Client: The target is bacterial thymidylate kinase: MSRPGVFITLEGIEGAGKTTQVGRILEFMESQGYECISTREPGGTGIGAKIRAILLNSEHVTLAPLAELLLYEADRAQHLARLIKPALEAGKCVVCDRFCDATTAYQGYARELSLDFINELHARILDGLTPDLTLLFDLPAEIGLSRAKTRLHEQNNTSQEGRFEAEDLAFHRKVRQGYLTLAKAEPGRFAIVNADAAPDRVWEETKELLAEFTAKRNLA

The starting minibinder is: MLSDEEYRELLRNLRKRYAEALEELKRRGKSYEDIAYDDKLYDLFDQYLFVYRQYWFRRRRRR

Predicted structure:
């Protein structure tokens, strides 16, 4: 009987540094005997890349919030059907950078679209699939926003002085609180990583959580 | 603090850079499956979303 696949998702606000951890996560899971793939949302398939381009090419001031949500969900449905589910059925470990929880945190909690509607969409799209582990890279919104603005300035040569507007922080605080609320509701699925640390310290905590996860899974 | 016009200009520039990077990949004969995992496109998309979400939230509070 083939070993069932493992579905791991990575979540966190901007500036959390989750992307820098992907390579080490893959190496650890490979050391546990898995064939691993990494992917991301939106745009983890060829059709998904076209959806990502639509999301970016639309002037978002004219894109209706419901239309935006449905584009993310269409991308997810394609991603699940063509990449994630087949990989899991083949016994692979899938590491996905952003997934359903991101939509719930950003579109639901922070942008105030109906949580009931988002949950209904996810229930239908997932059809019983859930991540086996969600690593939430958590940090204070102020720190995440500061890191993200620094990178934006460096890559776009903007002269933005390091001043936060209350509104900028309020949005990112809503997203962070949305993630923490999700983690509290599903403590068996979420593992919270303190991302307010140097990358090696973040990895040390992540590795401990992955080791704990794989140990429990091997005993089941 | 960025003005509404500064936000729009930054979003416009990010969209332009994304479109240029995408067209370059297409000129090299890359499939949309290859394009899906291009790191530069993802980074530009992430930057766009970061700016867009701040801009949207700011405008909602003014209306």
């Amino acid at each position: 009987m083939s070993r069932p696949g493992v579905f791991i998702t990575l979540e966190g606000i901007e500036g959390a540094g989750k992307t820098t951890q992907v390579g080490r996560i893959l190496e650890f899971m490979e050391s546990q005997g898995y064939e691993c793939i990494s992917t991301r949302e939106p745009g983890g398939t060829g059709i998904g890349a076209k959806i990502r381009a639509i999301l970016l090419n639309s002037e978002h001031v004219t894109l209706a919030p419901l239309a935006e949500l449905l584009l993310y969900e269409a991308d997810r449905a394609q991603h699940l059907a063509r990449l994630i589910k087949p990989a899991l059925e083949a016994g692979k470990c899938v590491v996905c950078d952003r997934f359903c929880d991101a939509t719930t945190a950003y579109q639901g909690y922070a942008r105030e679209l109906s949580l009931d509607f988002i949950n209904e969409l996810h229930a239908r799209i997932l059809d019983g699939l859930t991540p086996d582990l969600t690593l939430l890279f958590d940090l204070p919104a102020e720190i995440g926003l500061s890191r993200a603005k620094t990178r934006l300035h460096e890559q776009n040569n903007t002269s933005q002085e390091g001043r936060f507007e209350a509104e900028d922080l309020a949005f990112h605080r809503k997203v962070r609180q949305g993630y923490l609320t999700l983690a509290k509701a599903e403590p068996g699925r979420f593992a919270i990583v303190n991302a307010d640390a140097a990358p090696d310290r973040v990895w040390e905590e992540t590795k401990e959580l992955l080791a704990e996860f794989t140990a429990k899974r091997n005993l089941a | 603090m960025l003005s509404d016009e500064e936000y729009r200009e930054l979003l416009r520039n990010l969209r332009k850079r994304y479109a240029e990077a995408l067209e370059e990949l297409k000129r090299r004969g890359k499939s949309y499956e290859d394009i899906a995992y291009d790191d530069k496109l993802y980074d530009l998309f992430d930057q766009y979303l970061f700016v867009y979400r701040q801009y949207w939230f700011r405008r909602r509070r003014r209306r």

Consultant: All structures and binding outcomes here are computed predictions, and none comes from an assay.

Client: The first round changes the binder's arginine 15 to isoleucine, tyrosine 48 to lysine and arginine 60 to glutamate. Does it bind worse than the start?

Consultant: Yes, predicted binding is worse. In the first helix, Arg15 touches the target's Leu56, Asn57 and Glu59, while isoleucine reaches only Leu56. Lys48, in the third helix, keeps that position's Leu56 contact and adds backbone hydrogen bonds. Reversing the tail's charge at 60 removes a salt bridge to the target's Glu112. The losses probably outweigh the gain.

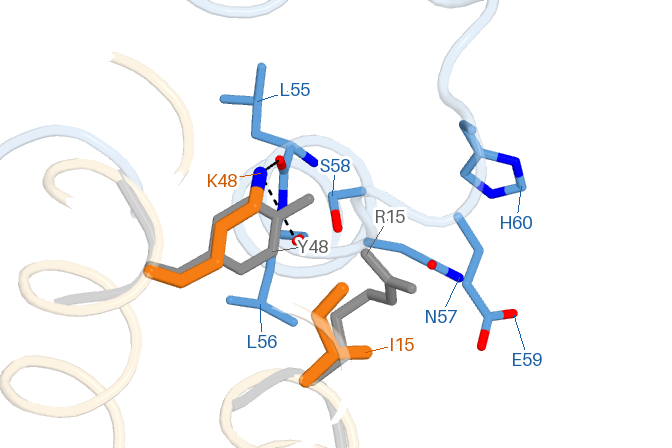
Arginine 15 to isoleucine and tyrosine 48 to lysine near target Leu56 and Asn57, with old side chains gray, new ones orange and target residues blue. The close-ups each come from a single predicted structure, whose polar contacts are dashed; only those that persist from model to model count as bonds in the text.

Client: Are tyrosine 52 to phenylalanine and arginine 53 to leucine, in the third helix, tolerated?

Consultant: Yes, with predicted affinity about unchanged. Either ring at 52 only grazes the target. Leu53 gives up a salt bridge to the target's Glu14 but still rests against Tyr106 and Phe171 and adds Arg111, which may compensate. The starting design stays.

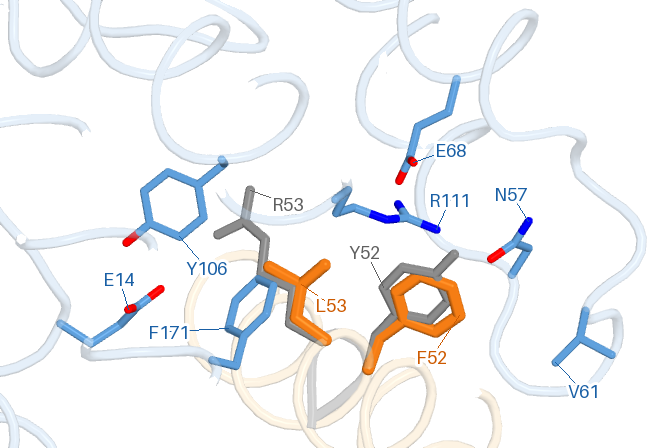
Tyrosine 52 to phenylalanine and arginine 53 to leucine, with target Glu14, Tyr106 and Phe171.

Client: With tyrosine 48 to asparagine and arginine 53 to tryptophan, is the starting design's binding retained, exceeded or missed?

Consultant: The prediction falls far short. No reliable binding arrangement emerges, so the new contacts are unknown. Asparagine may cover the target's Leu56 poorly, or tryptophan may be too bulky beside its Tyr106.

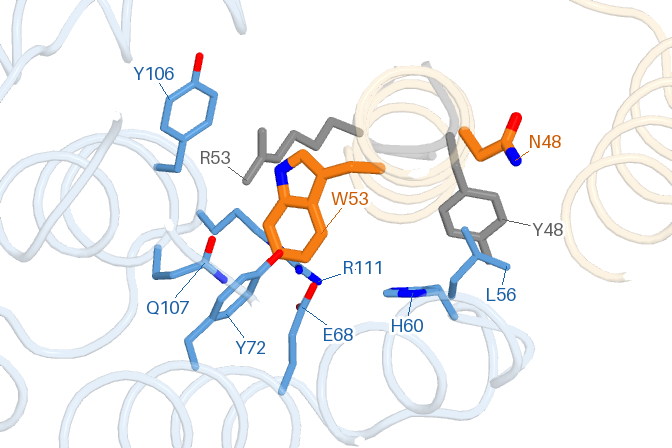
Tyrosine 48 to asparagine and arginine 53 to tryptophan, laid onto the earlier pose near target Leu56 and Tyr106.

Client: Does binding rise after tyrosine 18 to glutamine and glutamine 54 to tyrosine?

Consultant: No, it is predicted to fall sharply, and the binder cannot be placed with confidence. Tyr18, in the first helix, normally hydrogen-bonds to the target's Arg52 and lies against Ala53 and Leu56. Gln54, in the third, touches the target's His172. Either change could be responsible.

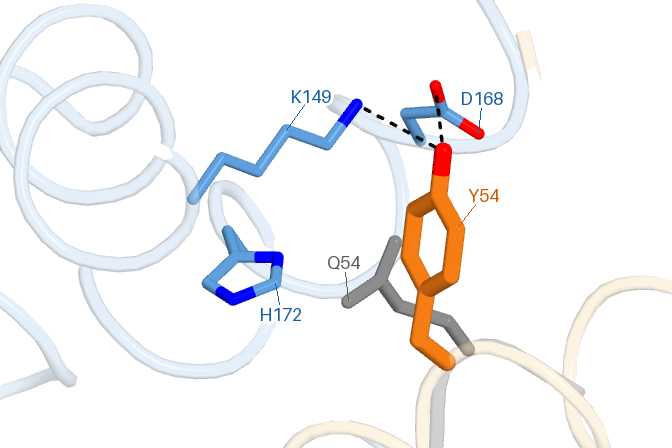
Glutamine 54 to tyrosine, with target Lys149, Asp168 and His172.

Client: Is a variant with isoleucine 35 to lysine, leucine 41 to glutamine and arginine 53 to lysine worse than the best design so far?

Consultant: Yes, far worse in the prediction, again without a dependable pose. Ile35, in the second helix, meets the target's Arg52 through its backbone, and Leu41, in the third, only brushes it. Making both polar might disturb the binder's own fold. Keeping a positive charge at 53 does not save this combination.

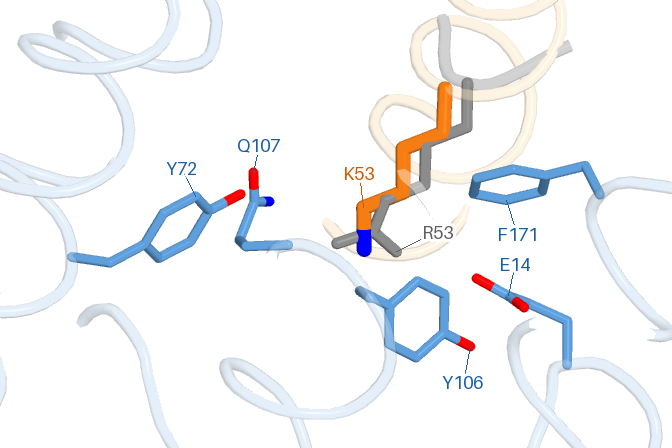
Arginine 53 to lysine, with target Glu14, Tyr106 and Phe171.

Client: Can the third helix take aspartate 43 to serine and phenylalanine 50 to aspartate without losing affinity?

Consultant: No, the modelled loss is large. Ser43 drops a salt bridge to the target's Arg151. Phe50 fills a patch formed by the target's Glu14, Leu145, Ala148, Lys149, Leu152 and His172. Aspartate keeps only Glu14, placing like charges together where a nonpolar side chain probably belongs.

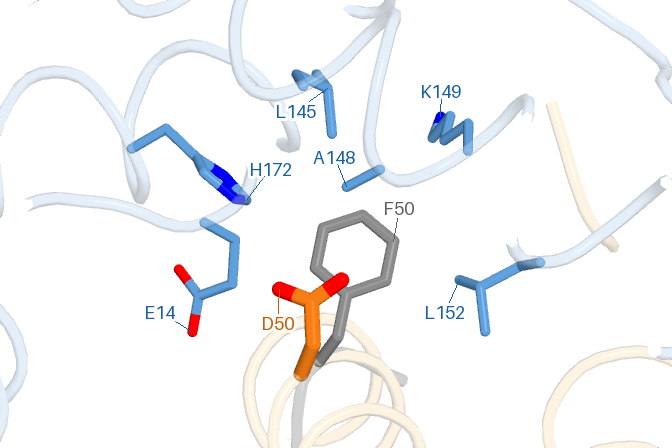
Phenylalanine 50 to aspartate, with target Glu14, Leu145, Ala148 and Leu152.

Client: How do glutamate 33 to tyrosine, aspartate 39 to glutamate and tyrosine 48 to valine compare with the best design so far?

Consultant: Predicted binding falls well short. Tyr33, in the second helix, lies against the target's Thr45 and Gly46 but loses a hydrogen bond to the Gly46 backbone. Glu39, in the third, preserves the salt bridge to the target's Arg40. Val48 still touches Leu56, though it is small and ill-suited to helices. These modest contact changes don't explain so large a drop.

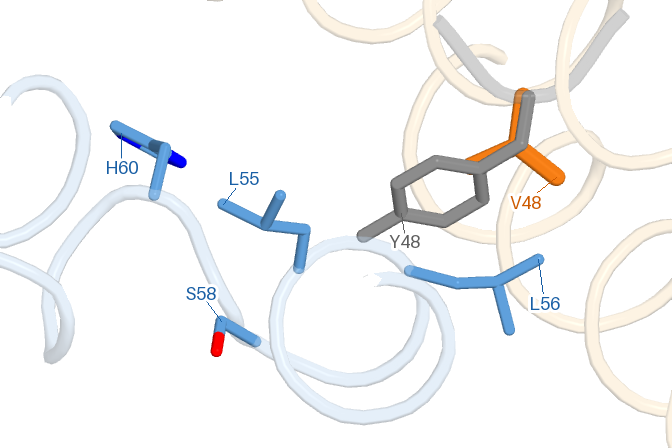
Tyrosine 48 to valine, with target Leu55 and Leu56.

Client: Do leucine 10 to isoleucine, tyrosine 42 to alanine and aspartate 43 to glutamate raise binding?

Consultant: No, computed binding falls. Ile10, in the first helix, loses leucine's hold on the target's Leu152 and Asn156. Ala42 still meets the target's Arg40, with less surface to offer. Glu43 keeps its charge but loses the Arg151 salt bridge, suggesting that length matters there too.

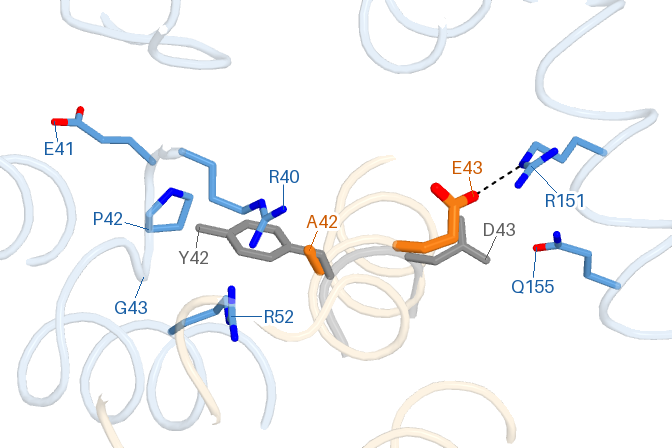
Tyrosine 42 to alanine and aspartate 43 to glutamate, with target Arg40 and Arg151.

Client: Do phenylalanine 45 to tyrosine and arginine 60 to histidine make binding worse?

Consultant: Yes, it is expected to be much worse. Phe45, in the third helix, nestles among the target's Pro42, Arg52, Leu55 and Leu56. Tyrosine loses Leu55, perhaps because its hydroxyl suits this largely nonpolar spot poorly. His60 also forfeits the binder's salt bridge to Glu112, so the blame may be shared.

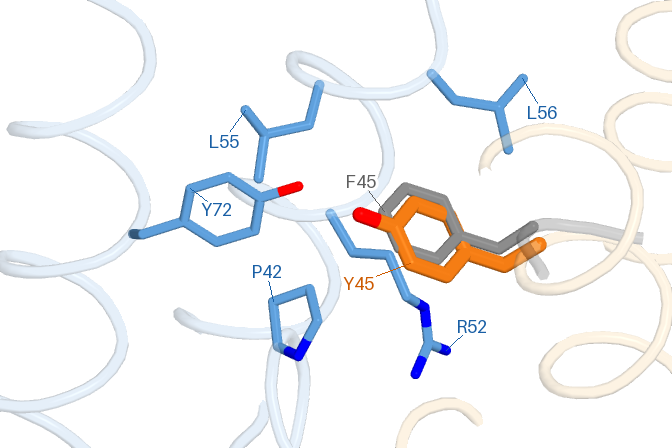
Phenylalanine 45 to tyrosine, with target Pro42, Arg52, Leu55 and Leu56.

Client: Are alanine 19 to asparagine and tyrosine 37 to lysine tolerated?

Consultant: Yes, and predicted affinity even improves. Ala19, in the first helix, has no lasting contact, whereas asparagine hydrogen-bonds to the target's Asn57. Lys37, in the second, keeps a backbone bond to the target's Arg40 but sheds tyrosine's contacts with Thr39 and Gly44, and the binder's Ala36 now leans on Gly44. The new hydrogen bond may help, though neither substitution is tested alone. Both carry forward in the best design so far.

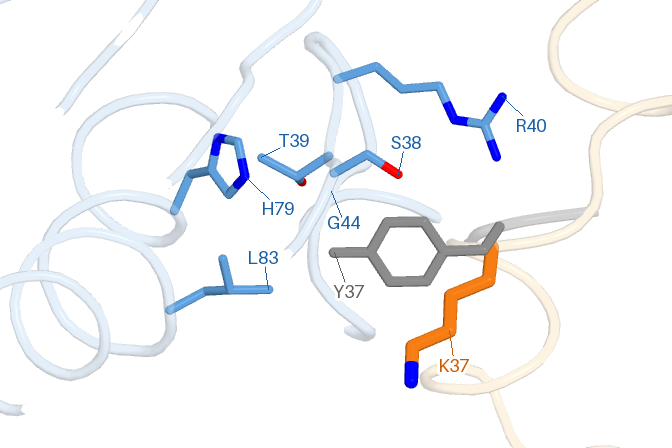
Tyrosine 37 to lysine, with target Thr39, Arg40 and Gly44.

Client: Do isoleucine 35 to leucine and aspartate 38 to serine match, beat or trail that design?

Consultant: They trail it in predicted binding. Leu35 keeps the backbone bond to the target's Arg52. Ser38, in the loop before the third helix, loses a faint contact with the target's Arg40. Removing a negative charge near that arginine could matter, but the contacts give no clear cause.

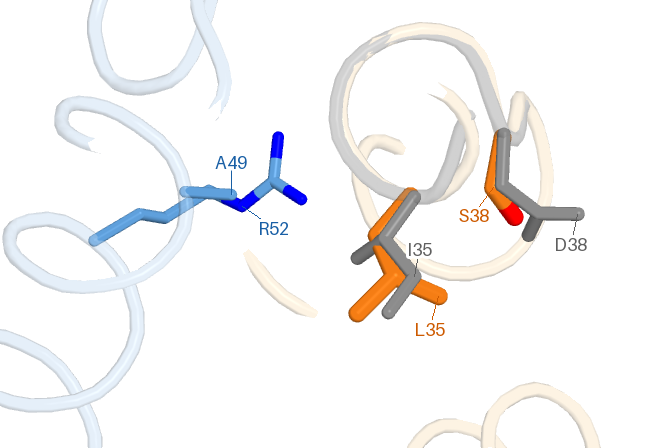
Isoleucine 35 to leucine and aspartate 38 to serine, with target Ala49 and Arg52.

Client: Does binding rise with glutamate 33 to histidine and glutamine 54 to tyrosine?

Consultant: No, modelled binding drops. His33 loses glutamate's hydrogen bond to the target's Gly46 backbone. In the best design so far, Gln54 hydrogen-bonds to the target's His172 and the Asp168 backbone, while tyrosine merely rests on Asp168. Both variants with Tyr54 lose ground, suggesting that a slimmer polar side chain fits better.

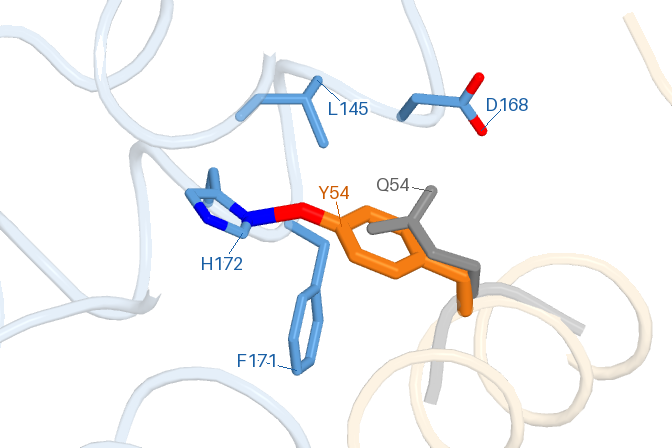
Glutamine 54 to tyrosine, with target Asp168 and His172.

Client: Is the variant with tyrosine 42 to phenylalanine, tyrosine 48 to leucine and arginine 53 to glutamate a worse binder?

Consultant: Yes, by a wide predicted margin. Phe42 stays on the target's Arg40 and adds Glu41. Leu48 touches the target's Leu56 but loses tyrosine's hydrogen bond to its backbone. Glu53 swaps the Glu14 salt bridge for one with the target's Arg111, evidently not enough to rescue the variant.

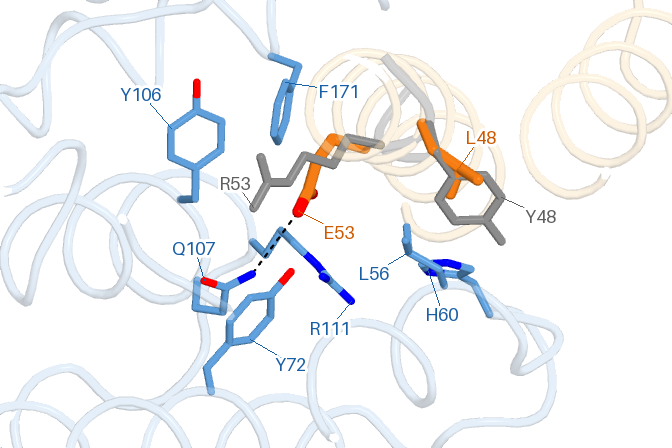
Tyrosine 48 to leucine and arginine 53 to glutamate, with target Leu56, Tyr106 and Arg111.

Client: Does affinity survive tyrosine 48 to phenylalanine, phenylalanine 50 to leucine and tyrosine 55 to asparagine?

Consultant: Yes, it is even predicted to improve. Phe48 stays on the target's Leu56 without the hydrogen bond, suggesting that the ring matters more than the hydroxyl. Leu50 touches less than phenylalanine but keeps the target's Glu14, Ala148 and Leu152. Further along the third helix, Asn55 meets the target's His60, where tyrosine had no stable partner. The binder's Trp56 also gains Tyr106 and Gln107, so the helix may seat better. No one substitution can take the credit, and all three join the best design so far.

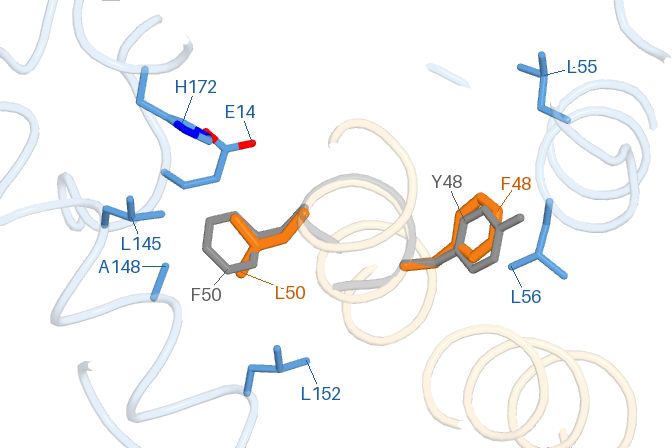
Tyrosine 48 to phenylalanine and phenylalanine 50 to leucine, with target Leu56, Ala148 and Leu152.

Client: Do glutamate 33 to glutamine and arginine 53 to glutamate retain that binding, exceed it or fall short?

Consultant: They fall far short in the prediction. Position 33 hardly reaches the target's Gly46 either way. Glu53 again trades Glu14 for Arg111, and both it and the binder's Trp56 lose the target's Tyr106. Since the variant with leucine at 53 holds level, an unwelcome negative charge is a likelier cause than the missing Glu14 bridge alone.

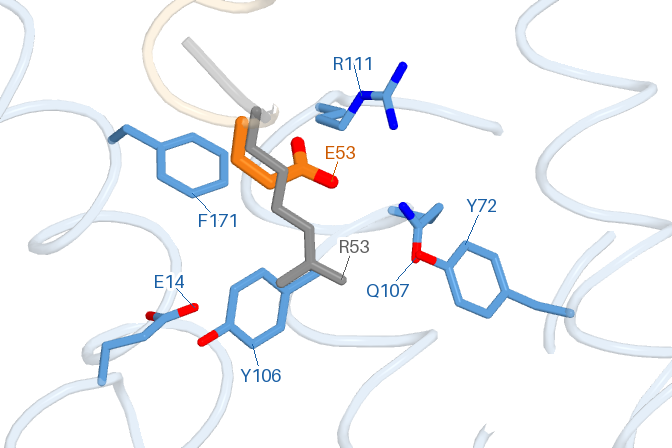
Arginine 53 to glutamate, with target Glu14, Tyr106 and Arg111.

Client: Is binding higher after glutamate 33 to aspartate, aspartate 38 to arginine and tyrosine 52 to glutamine?

Consultant: No, it is computed to be far lower, although Asp33 gains a hydrogen bond to the target's Gly46 backbone. Arg38 makes no lasting contact and may be repelled by the target's Arg40. Gln52 loses the contact that tyrosine now makes with the target's His60, and the binder's Lys37 loses its bond to Arg40.

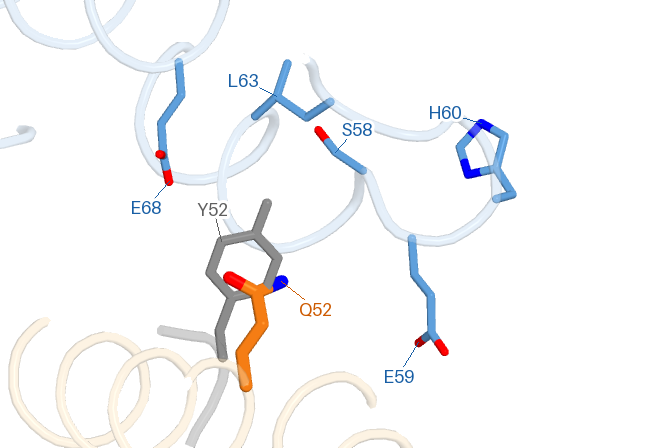
Tyrosine 52 to glutamine, with target Glu59, His60 and Leu63.

Client: Are tyrosine 18 to glutamine and lysine 37 to arginine worse than the best design so far?

Consultant: Yes, predicted binding is far worse, with no trustworthy pose. Lys37 binds the target's Arg40 through its backbone, which arginine could also do. Both variants with Gln18 lack a reliable pose, which points to the loss of tyrosine's ring against the target's Ala53 and Leu56, though neither isolates it.

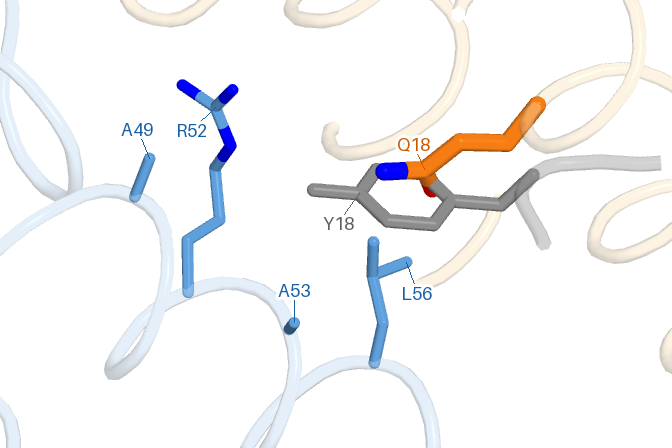
Tyrosine 18 to glutamine, with target Arg52, Ala53 and Leu56.

Client: Which design is best overall?

Consultant: The one combining alanine 19 to asparagine, tyrosine 37 to lysine, tyrosine 48 to phenylalanine, phenylalanine 50 to leucine and tyrosine 55 to asparagine. It is predicted to bind far better than the start, with a confidently modelled interface: MLSDEEYRELLRNLRKRYNEALEELKRRGKSYEDIAKDDKLYDLFDQFLLVYRQNWFRRRRRR

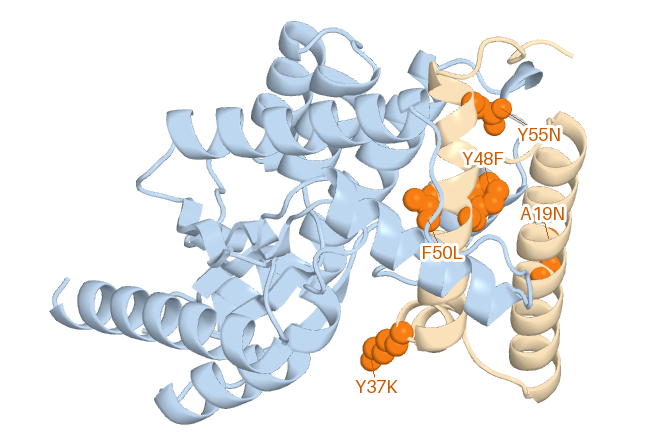
The final complex, with the target pale blue, the binder pale orange and side chains that differ from the start as orange spheres.

Client: What does this target want from a binder?

Consultant: With the caution that every round changes several residues, the predictions favor nonpolar cover for two patches. Around the target's Leu56, that means rings at binder positions 18, 45 and 48. Around its Leu152, it means Leu10, Val51 and leucine or phenylalanine at 50. The binder's Trp56 and Phe57 add contact at the target's Phe171.

They also favor well-matched polar partners: binder Asp39 for target Arg40, Asp43 for Arg151, Asn19 for Asn57, and Arg53 for Glu14, though leucine appears tolerated at 53. Glutamine suits binder position 54, and Tyr52 and Asn55 meet the target's His60.

On the binder, they argue against a negative charge at 50 or 53, a nonaromatic residue at 18 or 48, tyrosine at 45 or 54, and giving up aspartate at 38 or 43.